# Nanobody replacements against a bacterial YdhG-like protein

A charged aspartate, set among alanine, leucine and valine side chains on a helix, marked the site where a nanobody (VHH) was modelled against a bacterial YdhG-like domain-containing protein. All structures and outcomes here were computed predictions, and none was checked by experiment.

Target sequence: MPGWKRQIGQRIDAIVTRVCPDVQKAVKWNTPLYGKEDGRFFAMYCYRNYVQLTFLRGTSLTPVPPVSSKMEGTRYVHIRENDVLDEALIADWIVQASRLPGVKL

Starting nanobody: EVQLVESGGGLVQPGGSLTLSCAASGFTVSRVAMAWYRQAPGKKRELVAFINKDGFTFYMDSVKGRFTISRDNAKNSVYLQMNSLRAEDTAVYYCAASNPREMRSSWGQGTLVTVSS

Co-folded model of the target and the binder:
């Protein structure tokens, strides 16, 4: 993982942990998954040119994350190397997502 | 059309207090997530605290218990009360508002806080 992607992943992981201290973390298919007792709510994946944030109930968030998915309810955020990271928006999305019913994976 | 103007920075001794203010125009602070970031010399900008439209607050670990973010909807303003200041709190502090239609925050110009004996 390139250094800029690692830095972004570490920043997002720290945010998740701080806004959701009881979060359950797992790795499946090289994908960090974040959840609670009733299922998953958030994931990250590193693609060649961007880090993808996955909100499994993203259509229920305010504002709705910008990138659509073929999976019903799911929305993505794509973070590229030169993007200014809107950490407060991402943190608020994670707070909202953690309060929604989880998705069993 | 969005403007954010920070004020209240200055020189303060360790253990001291400052209140930073952020006056907003062009949008309503209660409708978006509002945040304070800081950037120390030679360091990357980091999120310090935020308050969302529902009033949920978040603080980075090193400031939790010392800093308080608050919102005054009548003045369309956001504040950061900083207590028990330490040398490592020295930075330029920025107010930011999350754009509900884009993945970009609107930013102020910053206010310098220097904590030095």
């Amino acid at each position: 993982m390139p250094g800029w992607k690692r830095q972004i992943g570490q920043r997002i992981d720290a945010i998740v942990t701080r806004v959701c201290p009881d979060v359950q973390k797992a790795v499946k298919w090289n994908t960090p998954l974040y959840g609670k007792e009733d299922g998953r709510f958030f994931a990250m994946y590193c693609y060649r040119n961007y880090v993808q944030l996955t909100f499994l109930r993203g259509t229920s968030l305010t504002p709705v994350p910008p990138v659509s998915s073929k999976m019903e309810g799911t929305r993505y955020v794509h973070i590229r190397e030169n993007d200014v990271l809107d950490e407060a928006l991402i943190a608020d999305w994670i707070v909202q997502a953690s309060r929604l019913p989880g998705v069993k994976l | 059309e969005v403007q954010l103007v920070e004020s209240g920075g200055g020189l303060v001794q360790p253990g001291g207090s400052l209140t930073l203010s952020c006056a907003a125009s062009g949008f309503t602070v209660s409708r978006v997530a509002m945040a304070w970031y800081r950037q120390a010399p030679g360091k990357k900008r980091e999120l310090v605290a935020f308050i969302n439209k529902d009033g949920f607050t978040f603080y980075m670990d090193s400031v939790k218990g010392r800093f308080t973010i608050s919102r005054d909807n009548a003045k369309n303003s956001v504040y950061l009360q900083m207590n028990s200041l330490r040398a490592e709190d020295t930075a330029v502090y920025y107010c930011a508002a999350s754009n509900p239609r884009e993945m970009r925050s609107s930013w102020g110009q910053g206010t310098l806080v220097t904590v030095s004996s």

Each step made replacements in the template, meaning the best nanobody so far. Residues belong to the nanobody unless identified as the target's.

## Phe50→Val + Asn52→Asp + Phe58→Tyr

In CDR2, Phe50 lay against target Ala88, Ala91 and Asp92, Asn52 hydrogen-bonded to that aspartate, and Phe58 covered target Arg18 and Val19. The variant was predicted to bind far less tightly than the template. No reliable pose emerged; lost aromatic packing or repulsion between the aspartates may have contributed.

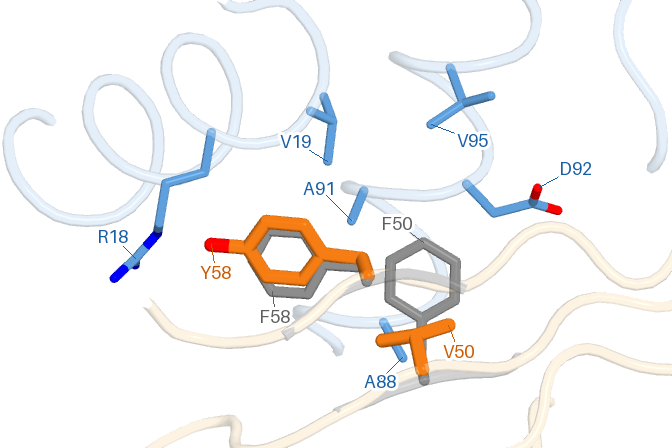
Phe50→Val and Phe58→Tyr near target Arg18, Ala88 and Asp92, with old side chains gray, new ones orange and target residues blue. Here and below, any dashes link polar atoms that lie close in one sampled model; only those that persist from model to model count as bonds in the text.

## Asn52→Ile + Phe58→His + Ser105→Ala

Asn52 and CDR3's Ser105 hydrogen-bonded to target Asp92 and Asp86, respectively, while Phe58 touched target Arg18 and Val19. Benchmarked against the template, the variant ranked about equally for predicted binding and was set aside. Ile52 met target Asp92 and Val95, and His58 hydrogen-bonded to target Arg18. These gains perhaps offset hydrogen bonds lost at position 105 and framework Tyr37.

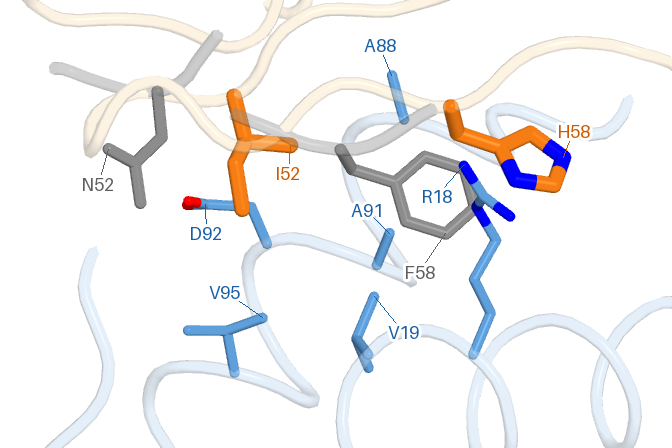
Asn52→Ile and Phe58→His near target Arg18, Asp92 and Val95.

## Asn52→Ser + Phe56→Ile + Phe58→Leu

Asn52 contacted target Asp92, Phe56 target Val95, and Phe58 target Arg18 and Val19. The change was roughly neutral for modelled binding, so the template stayed. Ser52 and Ile56 touched target Val95, and Leu58 reached target Ile15 and Arg18, suggesting that aliphatic side chains could stand in for both rings.

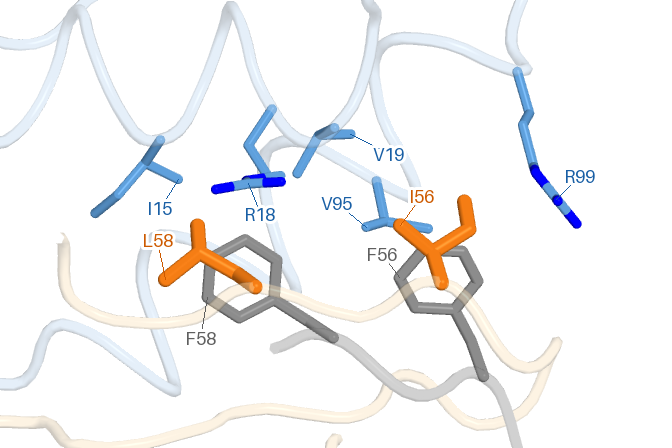
Phe56→Ile and Phe58→Leu beside target Ile15, Arg18 and Val95.

## Phe56→Lys + Ser98→Met + Ser105→Tyr

Phe56 rested on target Val95. Both CDR3 serines hydrogen-bonded to target Asp86, and Ser98 also touched target Leu89. The complex was predicted to be much weaker than the template's. Its geometry was uncertain, but the larger side chains may have crowded target Asp86.

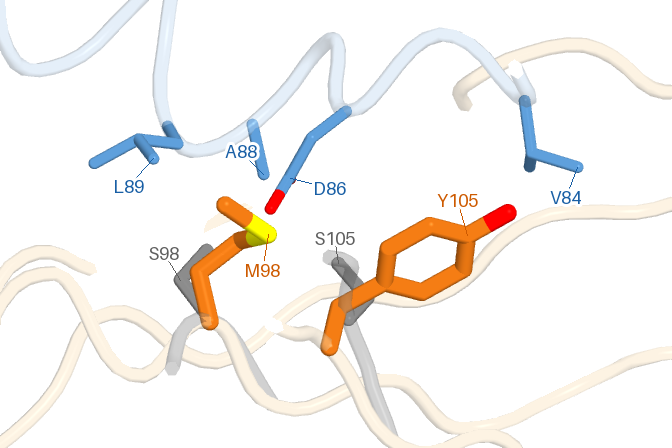
Ser98→Met and Ser105→Tyr around target Asp86, Ala88 and Leu89.

## Phe50→Leu + Tyr59→Phe + Arg104→Leu

Phe50 covered target Ala88, Ala91 and Asp92, whereas Tyr59 only grazed target Arg18, and Arg104 target Asp86. Against the template, the variant ranked lower for predicted binding. It could not be placed reliably; leucine possibly covered the helix less well than a flat ring.

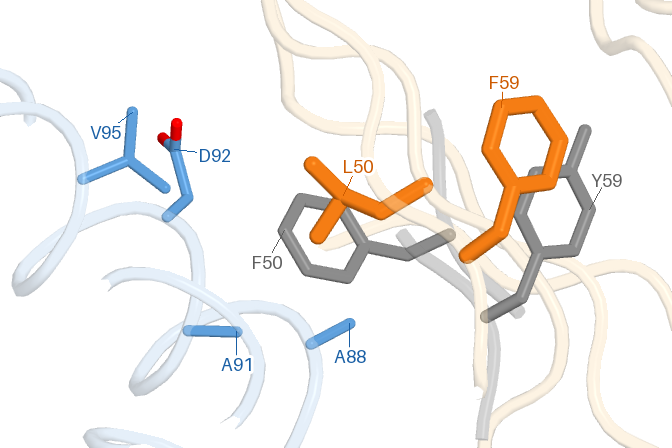
Phe50→Leu and Tyr59→Phe with target Ala88, Ala91 and Asp92.

## Lys53→Ser + Phe56→Val + Met103→Arg

Lys53 touched target Thr62, Phe56 target Val95, and Met103 target Pro66 and Trp93. The change hurt predicted binding. The new contacts were unresolved, though arginine's charge may have been a poor match for methionine's nonpolar neighbours.

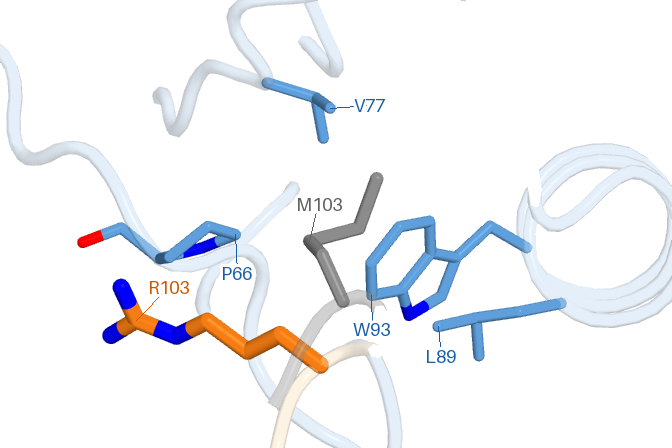
Met103→Arg near target Pro66, Leu89 and Trp93.

## Asn52→Ser + Phe58→Ala + Ser105→Thr

Asn52 and Ser105 hydrogen-bonded to target Asp92 and Asp86, and Phe58 lay over target Arg18 and Val19. The variant was expected to bind far less tightly than the template. No dependable pose was found; trimming two CDR2 side chains may have removed packing that this template needed.

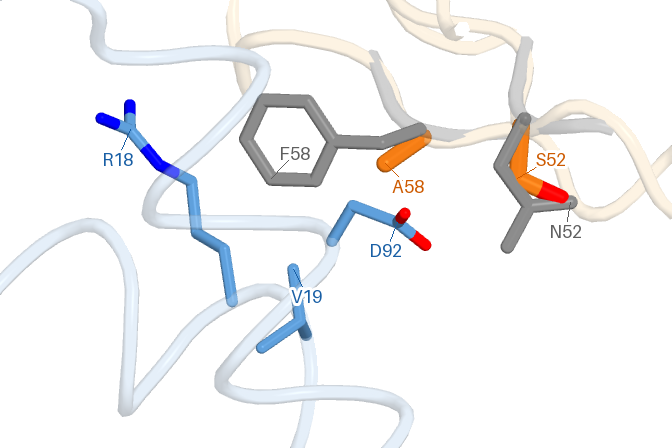
Asn52→Ser and Phe58→Ala beside target Arg18, Val19 and Asp92.

## Lys53→Ala + Tyr59→Arg + Ser98→Gly

Lys53 met target Thr62, Tyr59 brushed target Arg18, and Ser98 engaged target Asp86 and Leu89. Compared with the template, the variant ranked lower for computed binding. Its placement was uncertain, but glycine removed a hydrogen-bonding hydroxyl and might have loosened CDR3.

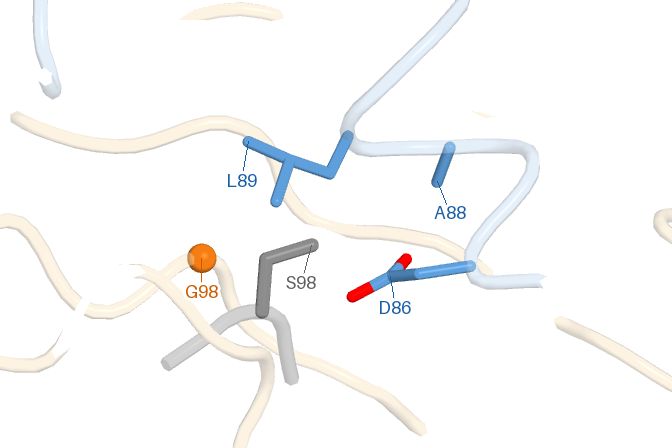
Ser98→Gly near target Asp86, Ala88 and Leu89.

## Phe56→Val + Phe58→Ala + Ser98→Val

Phe56 sat on target Val95 and Phe58 on target Arg18 and Val19, while Ser98 hydrogen-bonded to target Asp86 and touched target Leu89. The change greatly helped predicted binding, and this variant became the template.

Val56 and Ala58 kept their predecessors' partners, and Val98 nestled against target Ala88 and Leu89. Phe50 gained contact with target Val95, although Asn52 lost its hydrogen bond. Less bulk in CDR2 and a nonpolar residue at 98 plausibly seated the helix better, but the step isolated no single replacement.

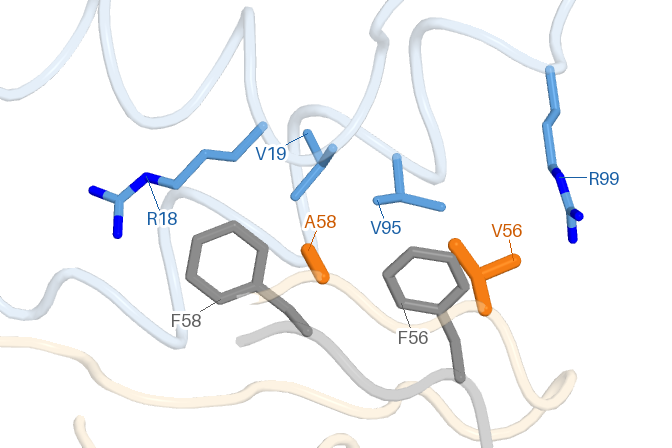
Phe56→Val and Phe58→Ala with target Arg18, Val19 and Val95.

## Val32→Ser + Pro100→Arg + Ser105→Thr

CDR1's Val32 had no steady partner, Pro100 skimmed target Pro63, and Ser105 hydrogen-bonded to target Asp86. The variant was predicted to bind about as tightly as the new template and was not kept. Ser32 stayed free, Thr105 still bonded to target Asp86, and Arg100 formed a salt bridge with target Asp92. Desolvating those charges, or Phe50's lost contact with target Val95, may have cancelled any gain.

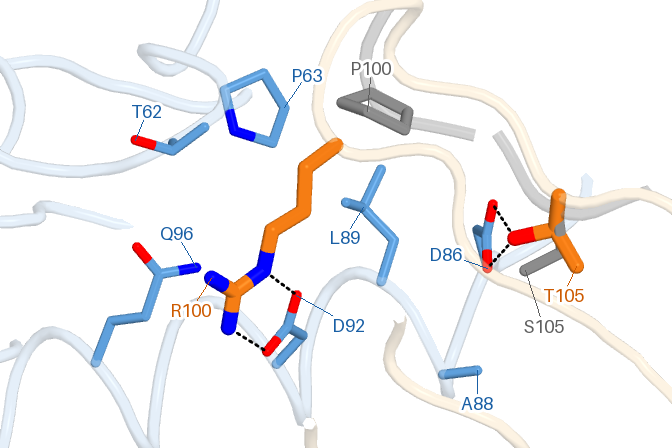
Pro100→Arg and Ser105→Thr near target Pro63, Asp86 and Asp92.

## Ala33→Arg + Phe50→Leu + Pro100→Gly

Ala33 touched target Asp92, Phe50 spanned target Val19, Ala91, Asp92 and Val95, and Pro100 grazed target Pro63. Benchmarked against the template, the variant ranked far lower for predicted binding. Without a trustworthy pose, crowding at 33 and reduced packing at 50 remained only possible causes.

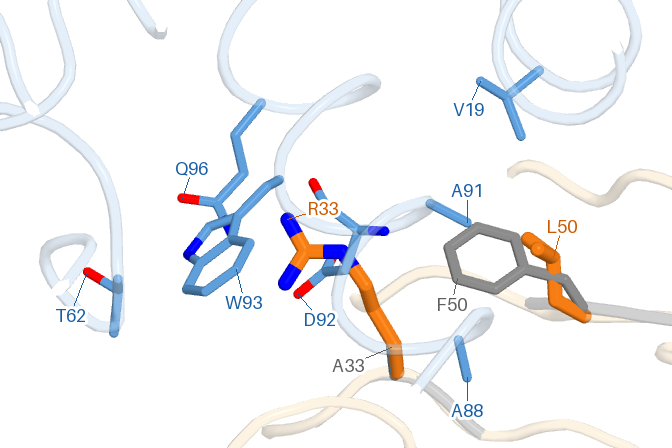
Ala33→Arg and Phe50→Leu around target Val19, Ala91 and Asp92.

## Tyr59→Pro + Val98→Tyr + Ser105→Asp

Tyr59 lightly touched target Arg18, Val98 lay against target Ala88 and Leu89, and Ser105 hydrogen-bonded to target Asp86. The change badly hurt modelled binding, leaving the pose undetermined. Proline could have distorted the backbone, tyrosine could have been too large, and Asp105 could have repelled target Asp86.

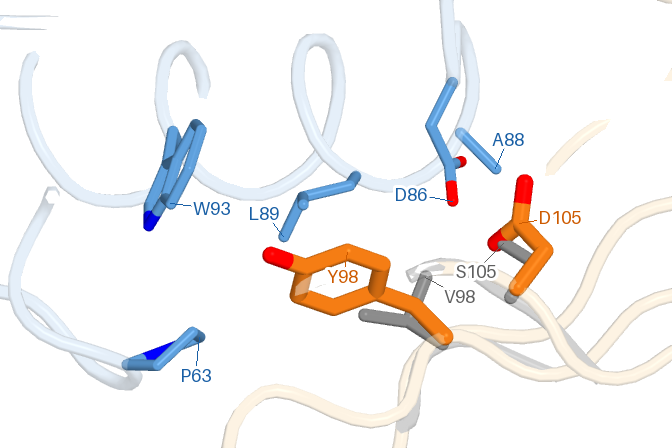
Val98→Tyr and Ser105→Asp beside target Asp86, Ala88 and Leu89.

## Phe50→Lys + Asp54→Glu + Ser105→Arg

Phe50 covered the patch around target Ala91, Asp54 formed a salt bridge with target Arg99, and Ser105 bonded to target Asp86. The computed complex was far weaker than the template's. Its contacts could not be assigned, but burying lysine on a largely nonpolar patch would probably have been costly.

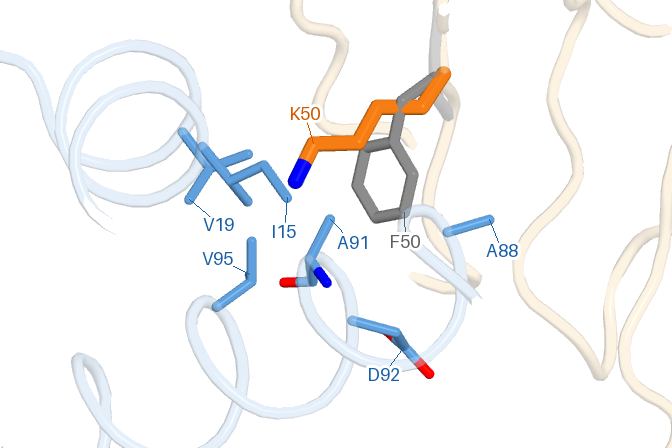
Phe50→Lys near target Val19, Ala91, Asp92 and Val95.

## Phe50→Leu + Tyr59→His + Arg104→Leu

Phe50 bridged target Val19 and the helix bearing target Asp92. Tyr59 made glancing contact with target Arg18, as did Arg104 with target Asp86 and Leu89. The variant ranked far below the template for predicted binding. It lacked a reliable pose, like the other Leu50 variants, which suggested that the ring mattered.

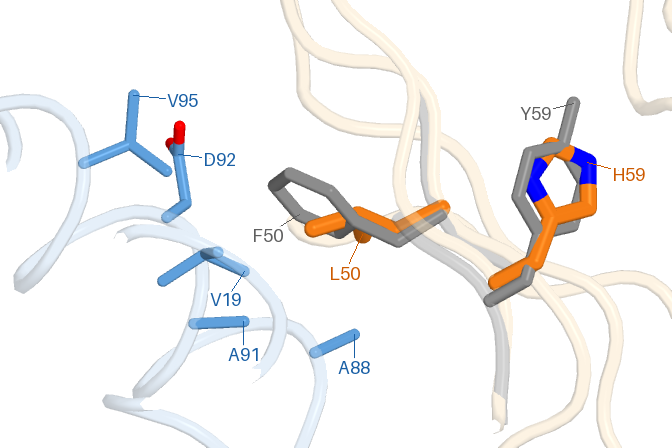
Phe50→Leu and Tyr59→His with target Val19, Ala91 and Asp92.

## Ala33→Tyr + Ala58→Trp + Ser105→Leu

Ala33 sat against target Asp92 and Ala58 against target Arg18 and Val19, while Ser105 hydrogen-bonded to target Asp86. The change sharply reduced predicted binding. No clear arrangement emerged; large rings may have overfilled the alanine sites, and leucine offered no hydroxyl.

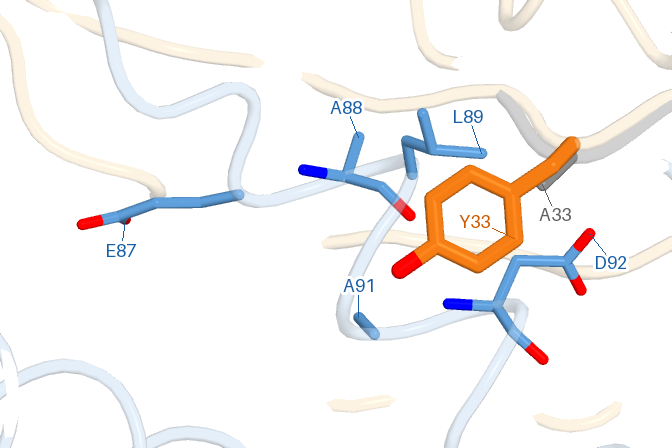
Ala33→Tyr beside target Ala88, Ala91 and Asp92.

## Asn52→Ser + Met103→Gly + Ser105→Thr

Asn52 only brushed target Asp92 and Val95, Met103 rested on target Pro63 and Pro66, and Ser105 hydrogen-bonded to target Asp86. The variant was predicted to bind more tightly than the template and replaced it.

Ser52 stayed in marginal contact, Gly103 skimmed target Pro63 and Leu89, and Thr105 preserved the backbone and side-chain hydrogen bonds. These contacts did not explain the gain.

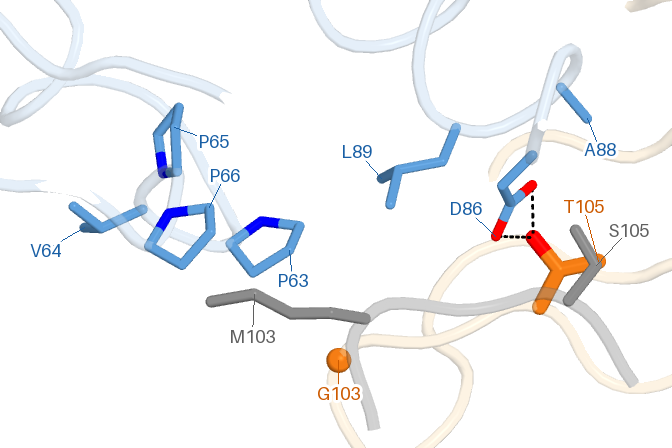
Met103→Gly and Ser105→Thr near target Pro63, Pro66 and Asp86.

## Ala58→Leu + Arg101→Leu + Glu102→Arg

Ala58 touched target Arg18 and Val19, while Arg101 and Glu102 had no lasting target contact. Against the updated template, the variant ranked lower for predicted binding and was dropped. Leu58 additionally reached target Ile15, but Phe50 lost target Val19, and positions 101 and 102 stayed unengaged. Leucine may have disturbed the ring's fit in this template.

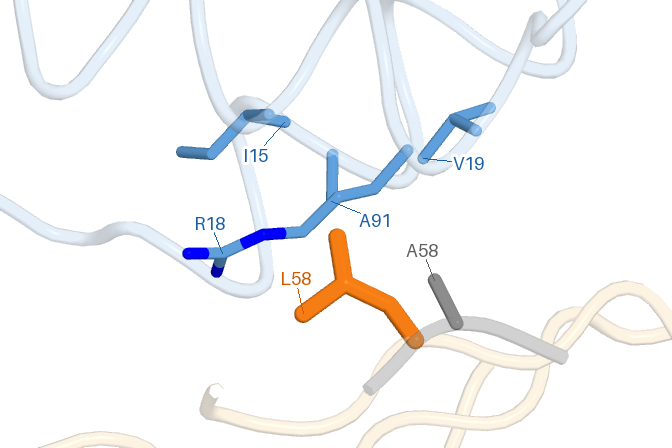
Ala58→Leu with target Ile15, Arg18 and Val19.

## The resulting nanobody and the target's preferences

The best design carried Phe56→Val + Phe58→Ala + Ser98→Val, followed by Asn52→Ser + Met103→Gly + Ser105→Thr. It ranked far above the start for predicted binding, with a confidently modelled interface.

Final sequence: EVQLVESGGGLVQPGGSLTLSCAASGFTVSRVAMAWYRQAPGKKRELVAFISKDGVTAYMDSVKGRFTISRDNAKNSVYLQMNSLRAEDTAVYYCAAVNPREGRTSWGQGTLVTVSS

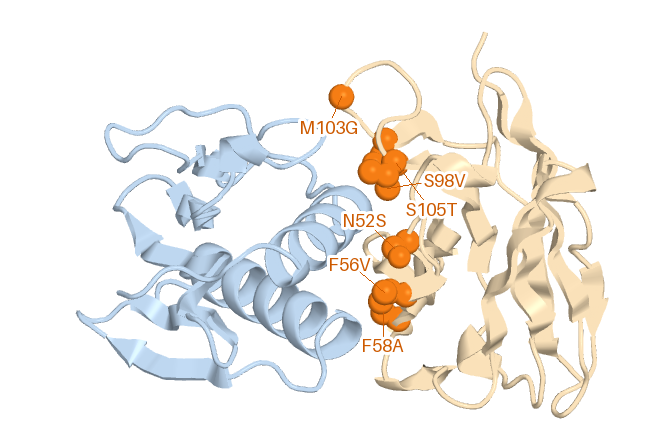
The final complex, with the target pale blue, the nanobody pale orange and side chains differing from the start as orange spheres.

Because replacements came in groups, preferences at single positions were inferences. Context mattered too: Asn52→Ser + Phe58→Ala + Ser105→Thr fared very poorly on the starting nanobody, yet all three appeared in the best design.

The predictions favored phenylalanine at 50, spread across target Val19, Ala91, Asp92 and Val95, with compact nonpolar residues around it: Ala33 on target Asp92, Val56 on target Val95, Ala58 on target Arg18 and Val19, and Val98 on target Ala88 and Leu89. Polar contacts framed this core. Asp54 and Asp61 paired with target Arg99 and Arg18, Tyr37 hydrogen-bonded to the backbone of target Glu87 and Ala88, and serine or threonine at 105 engaged target Asp86.

The predictions disfavored combinations that removed Phe50, put bulky residues at 33, 98 or 105, added bulk back at 58, or brought negative charge beside the target's aspartates.